# A nanobody in the cavity of heart fatty acid-binding protein

Heart fatty acid-binding protein carries fatty acids inside a β-barrel capped by two helices. The site studied here comprised the barrel's cavity, the helical lid and the loops around the entrance.

Target sequence: MADAFAGTWKLVDSKNFDDYMKSIGVGFATRQVASMTKPTTIIEINGDTIILKTQSTFKNTEISFKLGVELDKTTADDRKVKSTVTLDGGKLVHVQKWDGQETKLVRELVDGKLILTLTHNNVVCTRTYEKEA

Starting nanobody: QVQLVESGGALVQPGGSLRLSCAASGEMLLVISSRWYRQAPGKEREWVAGIRDGGGSTKYEDSVKGRFTISRDDARNTVYLQMNSLKPEDTAVYYCAKLIFPDDLPPQYVWGQGTQVTVSS

In silico complex, binder last:
Amino acid sequence: MADAFAGTWKLVDSKNFDDYMKSIGVGFATRQVASMTKPTTIIEINGDTIILKTQSTFKNTEISFKLGVELDKTTADDRKVKSTVTLDGGKLVHVQKWDGQETKLVRELVDGKLILTLTHNNVVCTRTYEKEA
Amino acid sequence: QVQLVESGGALVQPGGSLRLSCAASGEMLLVISSRWYRQAPGKEREWVAGIRDGGGSTKYEDSVKGRFTISRDDARNTVYLQMNSLKPEDTAVYYCAKLIFPDDLPPQYVWGQGTQVTVSS
Repeated sequence: MADAFAGTWKLVDSKNFDDYMKSIGVGFATRQVASMTKPTTIIEINGDTIILKTQSTFKNTEISFKLGVELDKTTADDRKVKSTVTLDGGKLVHVQKWDGQETKLVRELVDGKLILTLTHNNVVCTRTYEKEA
Repeated sequence: QVQLVESGGALVQPGGSLRLSCAASGEMLLVISSRWYRQAPGKEREWVAGIRDGGGSTKYEDSVKGRFTISRDDARNTVYLQMNSLKPEDTAVYYCAKLIFPDDLPPQYVWGQGTQVTVSS
């Protein structure tokens, strides 16, 4: 059930994040700032609608989606972005395609922790979150 | 949220020059690149120029190379497009965009409202 993901989660560990960011095209200065950031992820579940919020000292962002429904975030003629989030084997699987590229963000619960695996072009990053309350 | 506000669009004669500005508010951006797009009446929006964060590497669409220059002023959190030797075919609404990294979400675009550039005799 996706409901188990609901809550407020704080980043407590990160492995290989710089290489992941470099792989998706994040510039050096931005990677340095992002590597020092410990964001909070807030996951809210309302039926089949999931709201993901990221809060940090640099930016607060929010995305909303329905499981299995592709989001078309086309805002420019040559910059189409398509996102799909599914629940697959108890894991929350987020695939985004843009500019001929693809990144995969997999969230799973292991021993009460939220494990986020980020993948792009064979670069794999693991970020670990703990529930805040 | 982040907001982008373009300014500097005007009516100019062929051969003239304009400088467009894109000011960002909200200040807490993790930016991958800043870009200019344009959309002429009846046409699709097209990419014009881009500048990467942190290194200043620039790229331009072929039809504007040598005439347009993208630059940035980090102290003012502002990106510029200097447009020289303007031609009637440069007439369009010009949009600023930033590709941002929103921590543990995929990269996302933020867009401005646009500023009109008209090149006419």

Every structure and effect reported here came from computational modelling of the interface, not from measurement. Each candidate was compared with the parent sequence, the best design up to that point. Numbering is sequential along each chain, without an antibody scheme, and residues belong to the binder unless marked as the target's.

## The underside of the lid

L29I+F101L gave a large predicted gain and became the parent sequence. In CDR3, Phe101 had lain against target Phe17, Met21, Ile24 and Val26, whereas the smaller leucine kept only Ile24 and Val26. In CDR1, Leu29 had lacked a steady partner, and Ile29 just grazed target Thr30 and Lys59. Binder Leu105 also gained packing against target Thr54. These modest changes did not explain so large an effect.

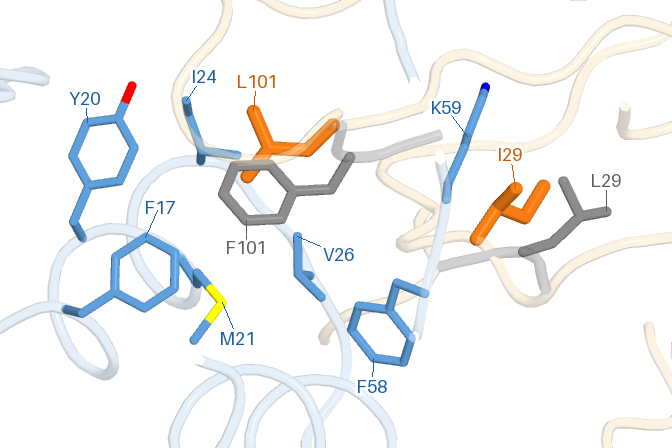
L29I+F101L near target Ile24, Val26 and Lys59, with old side chains gray, new ones orange and target residues blue. These views use one predicted model apiece and draw its polar contacts as dashes; some don't hold up in repeat predictions, and the text doesn't count them.

## Polar groups in the cavity

D104E+Y109F was predicted to be very harmful. Glu104 kept the aspartate's salt bridge to target Arg127 and hydrogen bond to target Tyr129, while Phe109 stayed on target Val81 but left Thr75. Binder Asp103 and Leu105 both lost contacts with target Thr54. The longer acid may have held its partners only by displacing the loop, although its effect was not isolated.

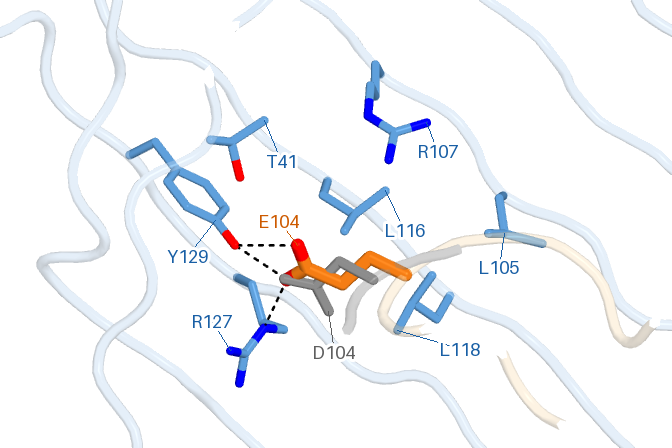
D104E beside target Arg107, Arg127 and Tyr129.

I32L+D103N also underperformed by a wide margin in silico. Neutral Asn103 retained a hydrogen bond to target Ser56 but lost the backbone bond to Thr54. Leu32 reached target Val26 as Leu101 lost it, suggesting competition for that surface, and Met28 came away from target Phe58.

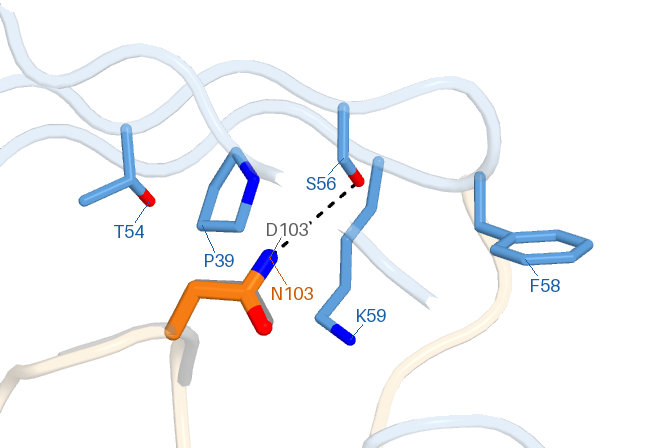
D103N among target Pro39, Thr54 and Ser56.

## Between the lid and the barrel wall

I32S+P107L was predicted to stabilize the complex and was carried forward. Ile32 had rested on target Ile24 and Gly25; serine added a hydrogen bond to the Ile24 backbone, plausible chemistry at a helix end, where backbone groups often lack partners. Leu107 preserved the proline's backbone bond to target Gln96 and contact with Trp98, and also reached Ile24. The gain came despite lost backbone bonds at binder positions 103 and 104.

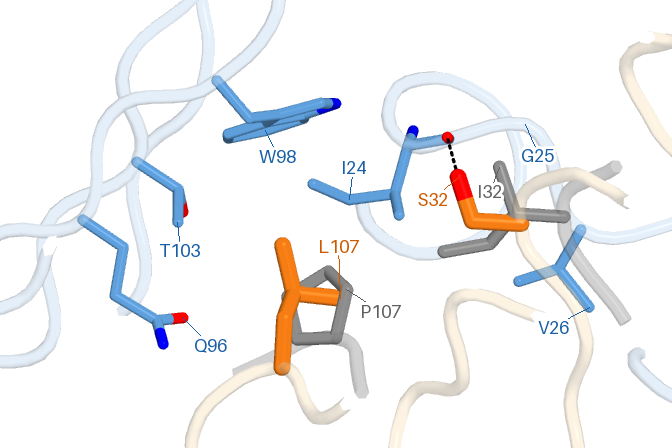
I32S+P107L near target Ile24, Gln96 and Trp98.

L101F+Y109L left predicted binding essentially unchanged and was not kept. Leu101 had touched target Tyr20, and the restored ring spread to Phe17, Met21 and Ile24 as well. Leu109 kept target Lys80 but lost Val81. A broader footprint under the lid thus brought no net benefit in this pairing.

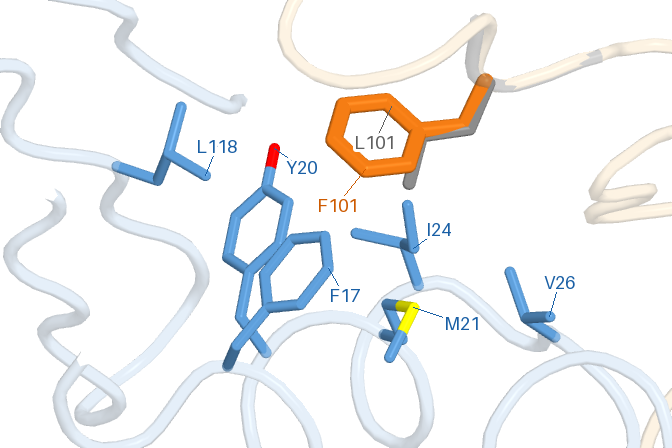
L101F among target Phe17, Tyr20, Met21 and Ile24.

## The lid's edge

M28D+L30W produced a large predicted loss. Met28 had covered target Thr30 and Val33, and Leu30 had nestled among target Met21, Val26, Thr30 and Ala34. The candidate could not be placed reliably. A charge on this mostly nonpolar patch, an oversized indole, or both could have been responsible.

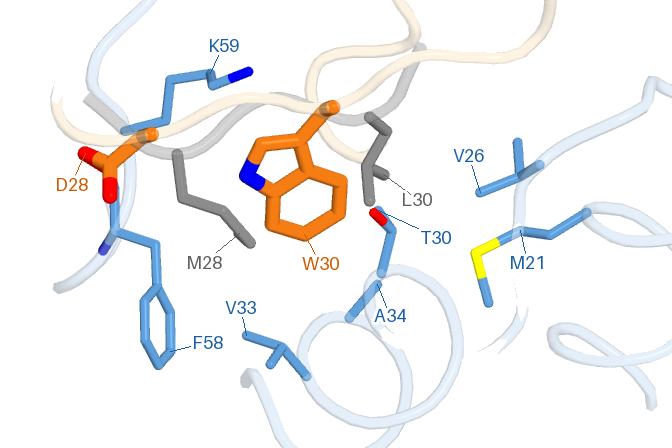
M28D+L30W with target Thr30, Val33, Ala34 and Phe58.

With L30Y+R52E, predicted binding was sharply reduced. Tyr30 held target Thr30 and Ala34 but lost Met21 and Val26, suggesting that a ring fitted this recess poorly. In CDR2, Arg52 had donated a hydrogen bond to the backbone of target Ser23. A carboxylate cannot do that, and Glu52 merely brushed target Gly25.

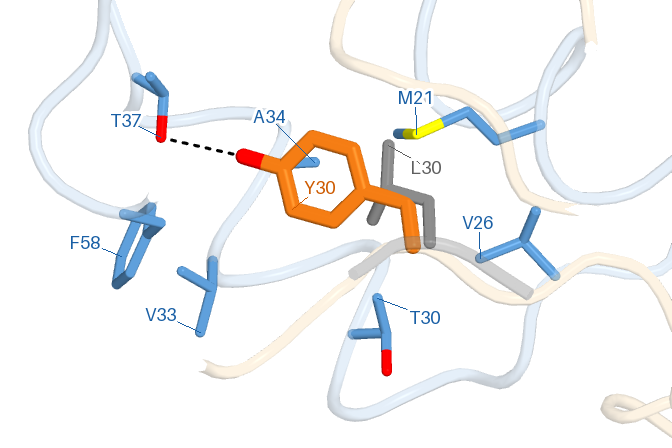
L30Y near target Met21, Val26, Thr30 and Ala34.

## The deep cavity and its approaches

L99R+D104V was predicted to destabilize the complex severely. Leu99 had lain on target Val81 and Trp98, while Asp104 had paired with target Arg127 and Tyr129. No dependable pose emerged, perhaps because the edits put charge on a nonpolar surface and removed it from a salt bridge.

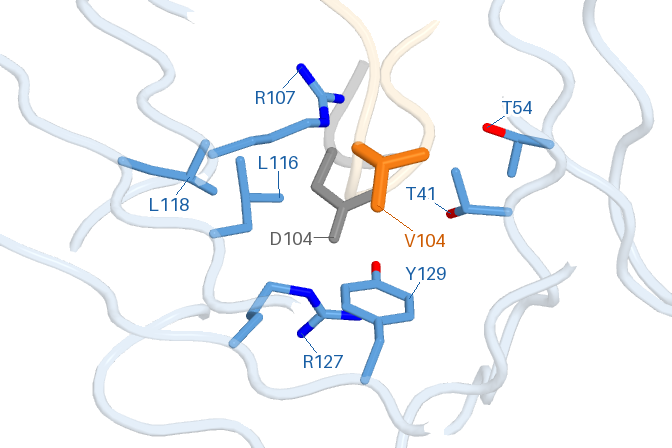
D104V beside target Leu116, Arg127 and Tyr129.

L30V+L99I greatly underperformed in silico. The leucines had contacted the lid and target Trp98, respectively, and their replacements left the binding geometry uncertain. Both edits kept hydrophobic character but moved the branch point next to the backbone, so shape or reach probably mattered at one position or both.

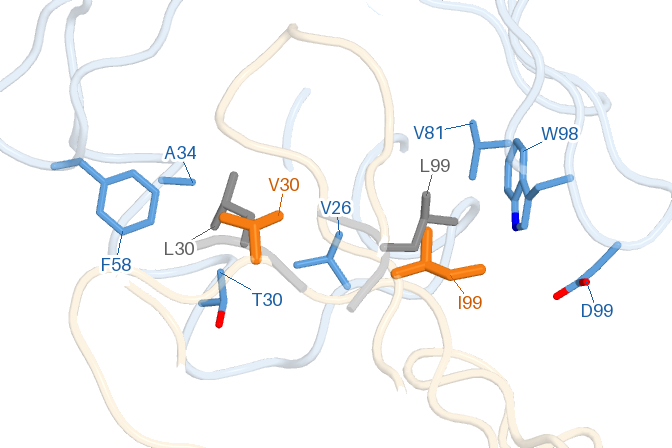
L30V+L99I with target Val26, Ala34, Val81 and Trp98.

R52H+D104Y was predicted to be strongly harmful. It removed the arginine bonded to target Ser23 and the acid paired with target Arg127. New contacts could not be assigned, but a bulky, neutral ring seemed ill suited to the aspartate's pocket.

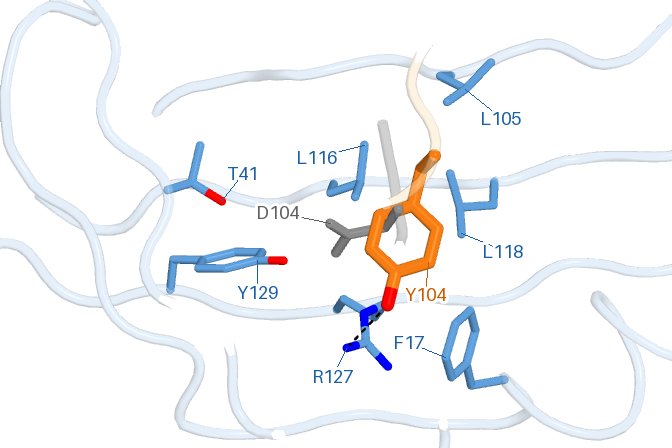
D104Y among target Phe17, Arg127 and Tyr129.

D104L+L105I brought another large predicted loss, again without a trustworthy pose. Leucine is close to aspartate in shape but cannot compensate the charge of target Arg127. Isoleucine may also have disturbed the fit of binder Leu105 against target Leu52, Thr54 and Ile63.

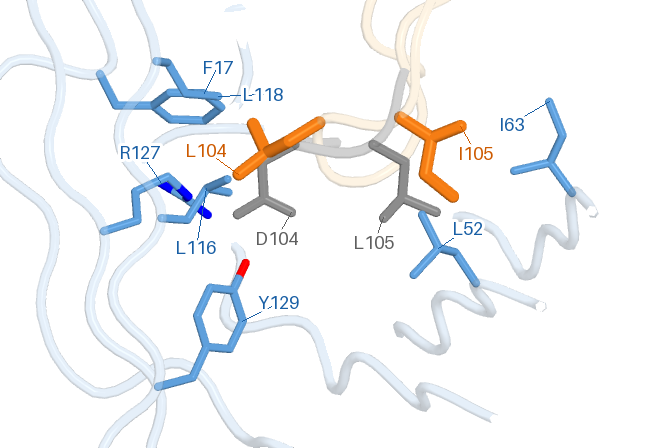
D104L+L105I near target Leu52, Ile63, Arg127 and Tyr129.

## The entrance loop

D103I+L107P outperformed the parent sequence in silico and replaced it. Asp103 had touched target Pro39 and hydrogen-bonded to Thr54. Isoleucine kept the former contact, bonded to Thr54 through its backbone and added target Phe58, suggesting that this spot suited a nonpolar side chain. The restored Pro107 gave up target Ile24 but held Gln96 and Trp98, and Met28 gained a backbone bond to target Lys59. Neither edit could be credited alone.

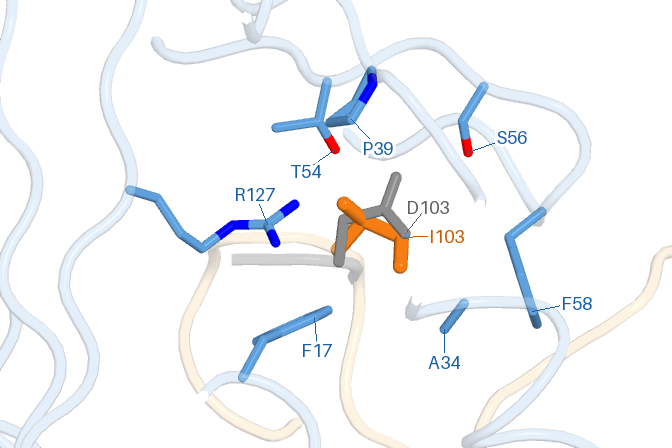
D103I among target Pro39, Thr54 and Phe58.

E27D+L99M was predicted to be harmless but was not adopted. The shorter acid still lay against target Lys59, and methionine took over the leucine's contact with target Trp98. Its flexible, unbranched chain apparently served about as well.

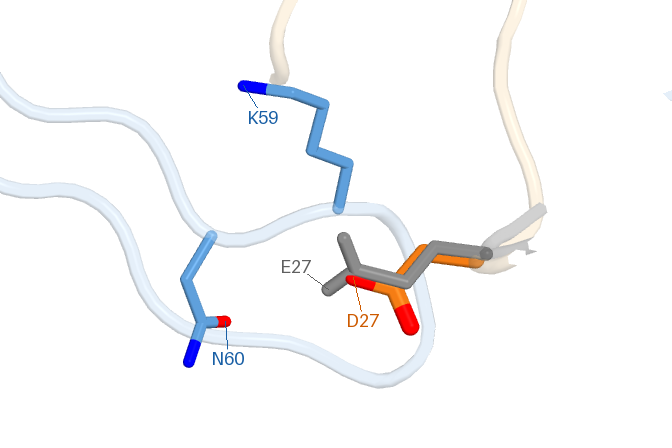
E27D beside target Lys59 and Asn60.

E27F+I29L reduced predicted binding. Both original residues had leaned on target Lys59; Phe27 found no steady partner, and Leu29 turned toward target Thr30, Val33 and Phe58. Met28 lost its backbone bond to target Lys59, so a looser hold on this loop may have outweighed the new packing.

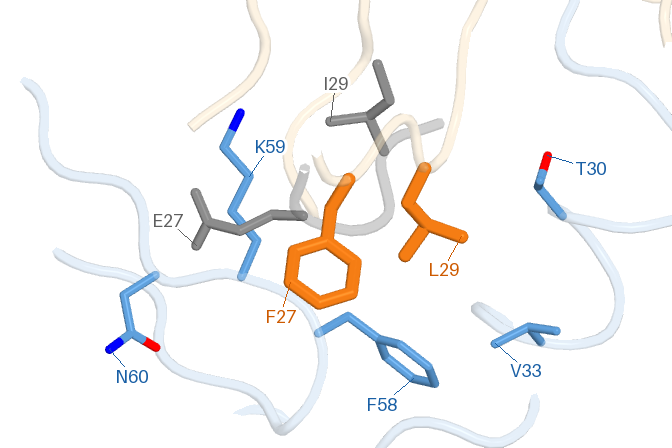
E27F+I29L near target Thr30, Val33, Phe58 and Lys59.

I103R+Y109M was predicted to be highly destabilizing. Ile103 had packed against target Pro39 and Phe58, and Tyr109 against target Val81, but the candidate had no reliable placement. A long cation was plausibly hard to accommodate in a cavity already holding arginines.

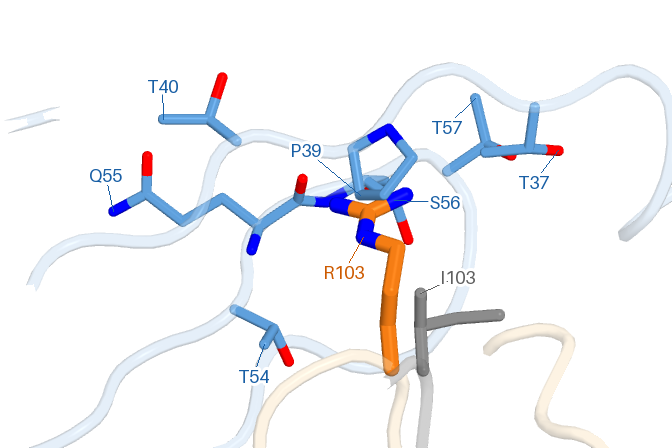
I103R, laid onto the parent sequence's pose, near target Pro39, Thr54 and Ser56.

## The outer rim

G54A+Y109L was roughly neutral in silico, and the parent sequence stayed. Ala54 kept the glycine's backbone bond to target Gly25 and added packing there. Leu109 left target Val81 and only skimmed Asp78, again suggesting that the tyrosine ring was dispensable.

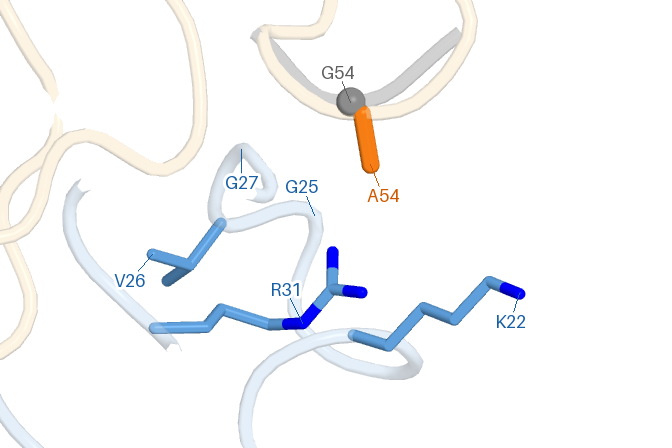
G54A beside target Lys22, Gly25 and Val26.

R52Y+Y109L gave a predicted loss. Arg52 had lightly touched target residues Lys22 to Gly25, whereas Tyr52 hydrogen-bonded to target Gln101. Leu109 retained target Val81, but Met28 lost its backbone bond to target Lys59. Because Y109L had appeared in harmless candidates, Tyr52 was the likelier cause.

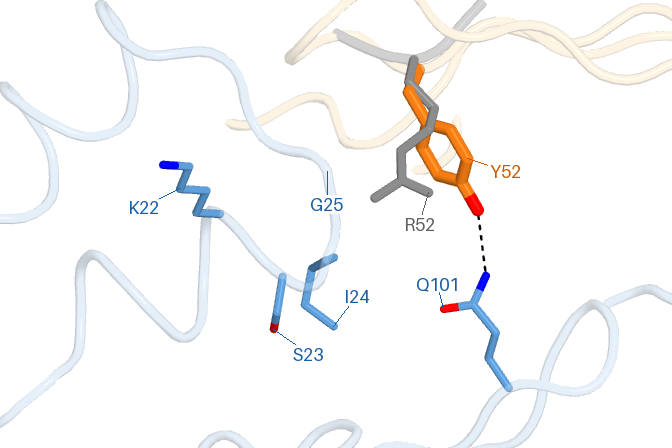
R52Y with target Lys22, Ser23 and Gln101.

V31L+R52Y was predicted to be very harmful. Val31 and Arg52 had made only glancing contacts around target Gly25, and the candidate yielded no credible pose. Those contacts did not explain the size of the loss, though Leu31 may have compounded a cost from Tyr52.

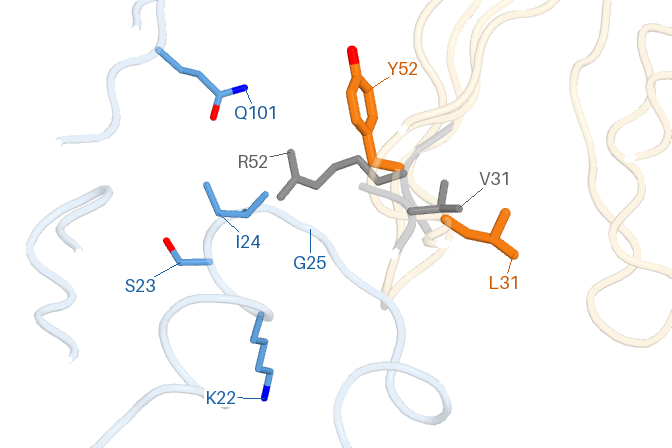
V31L+R52Y, laid onto the parent sequence's pose, near target Ser23, Gly25 and Gln101.

## The whole interface

The best design was the candidate made by D103I+L107P. It differed from the start by L29I+I32S+F101L+D103I, far outperformed it in silico and had a confidently predicted interface.

Final nanobody: QVQLVESGGALVQPGGSLRLSCAASGEMILVSSSRWYRQAPGKEREWVAGIRDGGGSTKYEDSVKGRFTISRDDARNTVYLQMNSLKPEDTAVYYCAKLILPIDLPPQYVWGQGTQVTVSS

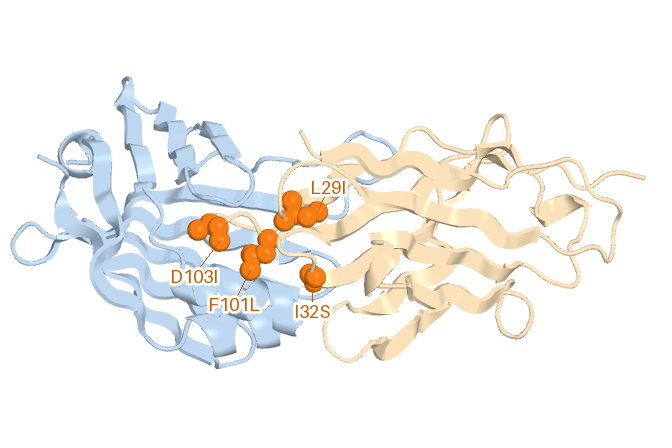
The final complex, with the target pale blue, the binder pale orange and side chains that differ from the start as orange spheres.

The predictions favored a largely nonpolar CDR3 carrying a short acid, Asp104, to target Arg127 and Tyr129. Every candidate that replaced it fared far worse, even with glutamate. Around it, Ile103 met target Pro39 and Phe58, binder Leu105, Pro106 and Pro107 lined the barrel, and leucine or phenylalanine at 101 lay under the lid. Leucine or methionine at 99 covered target Trp98.

At the entrance, the predictions favored Leu30 against the lid, a small hydrogen-bonding residue at 32, and an acid at 27 with Met28 and Ile29 along target Lys59. Ala54 and Leu109 were tolerated. Since edits came in pairs, the things to avoid remained inferences: aromatics or valine at 30, aspartate at 28, arginine at 99 or 103, isoleucine at 99, and glutamate or rings in place of Arg52.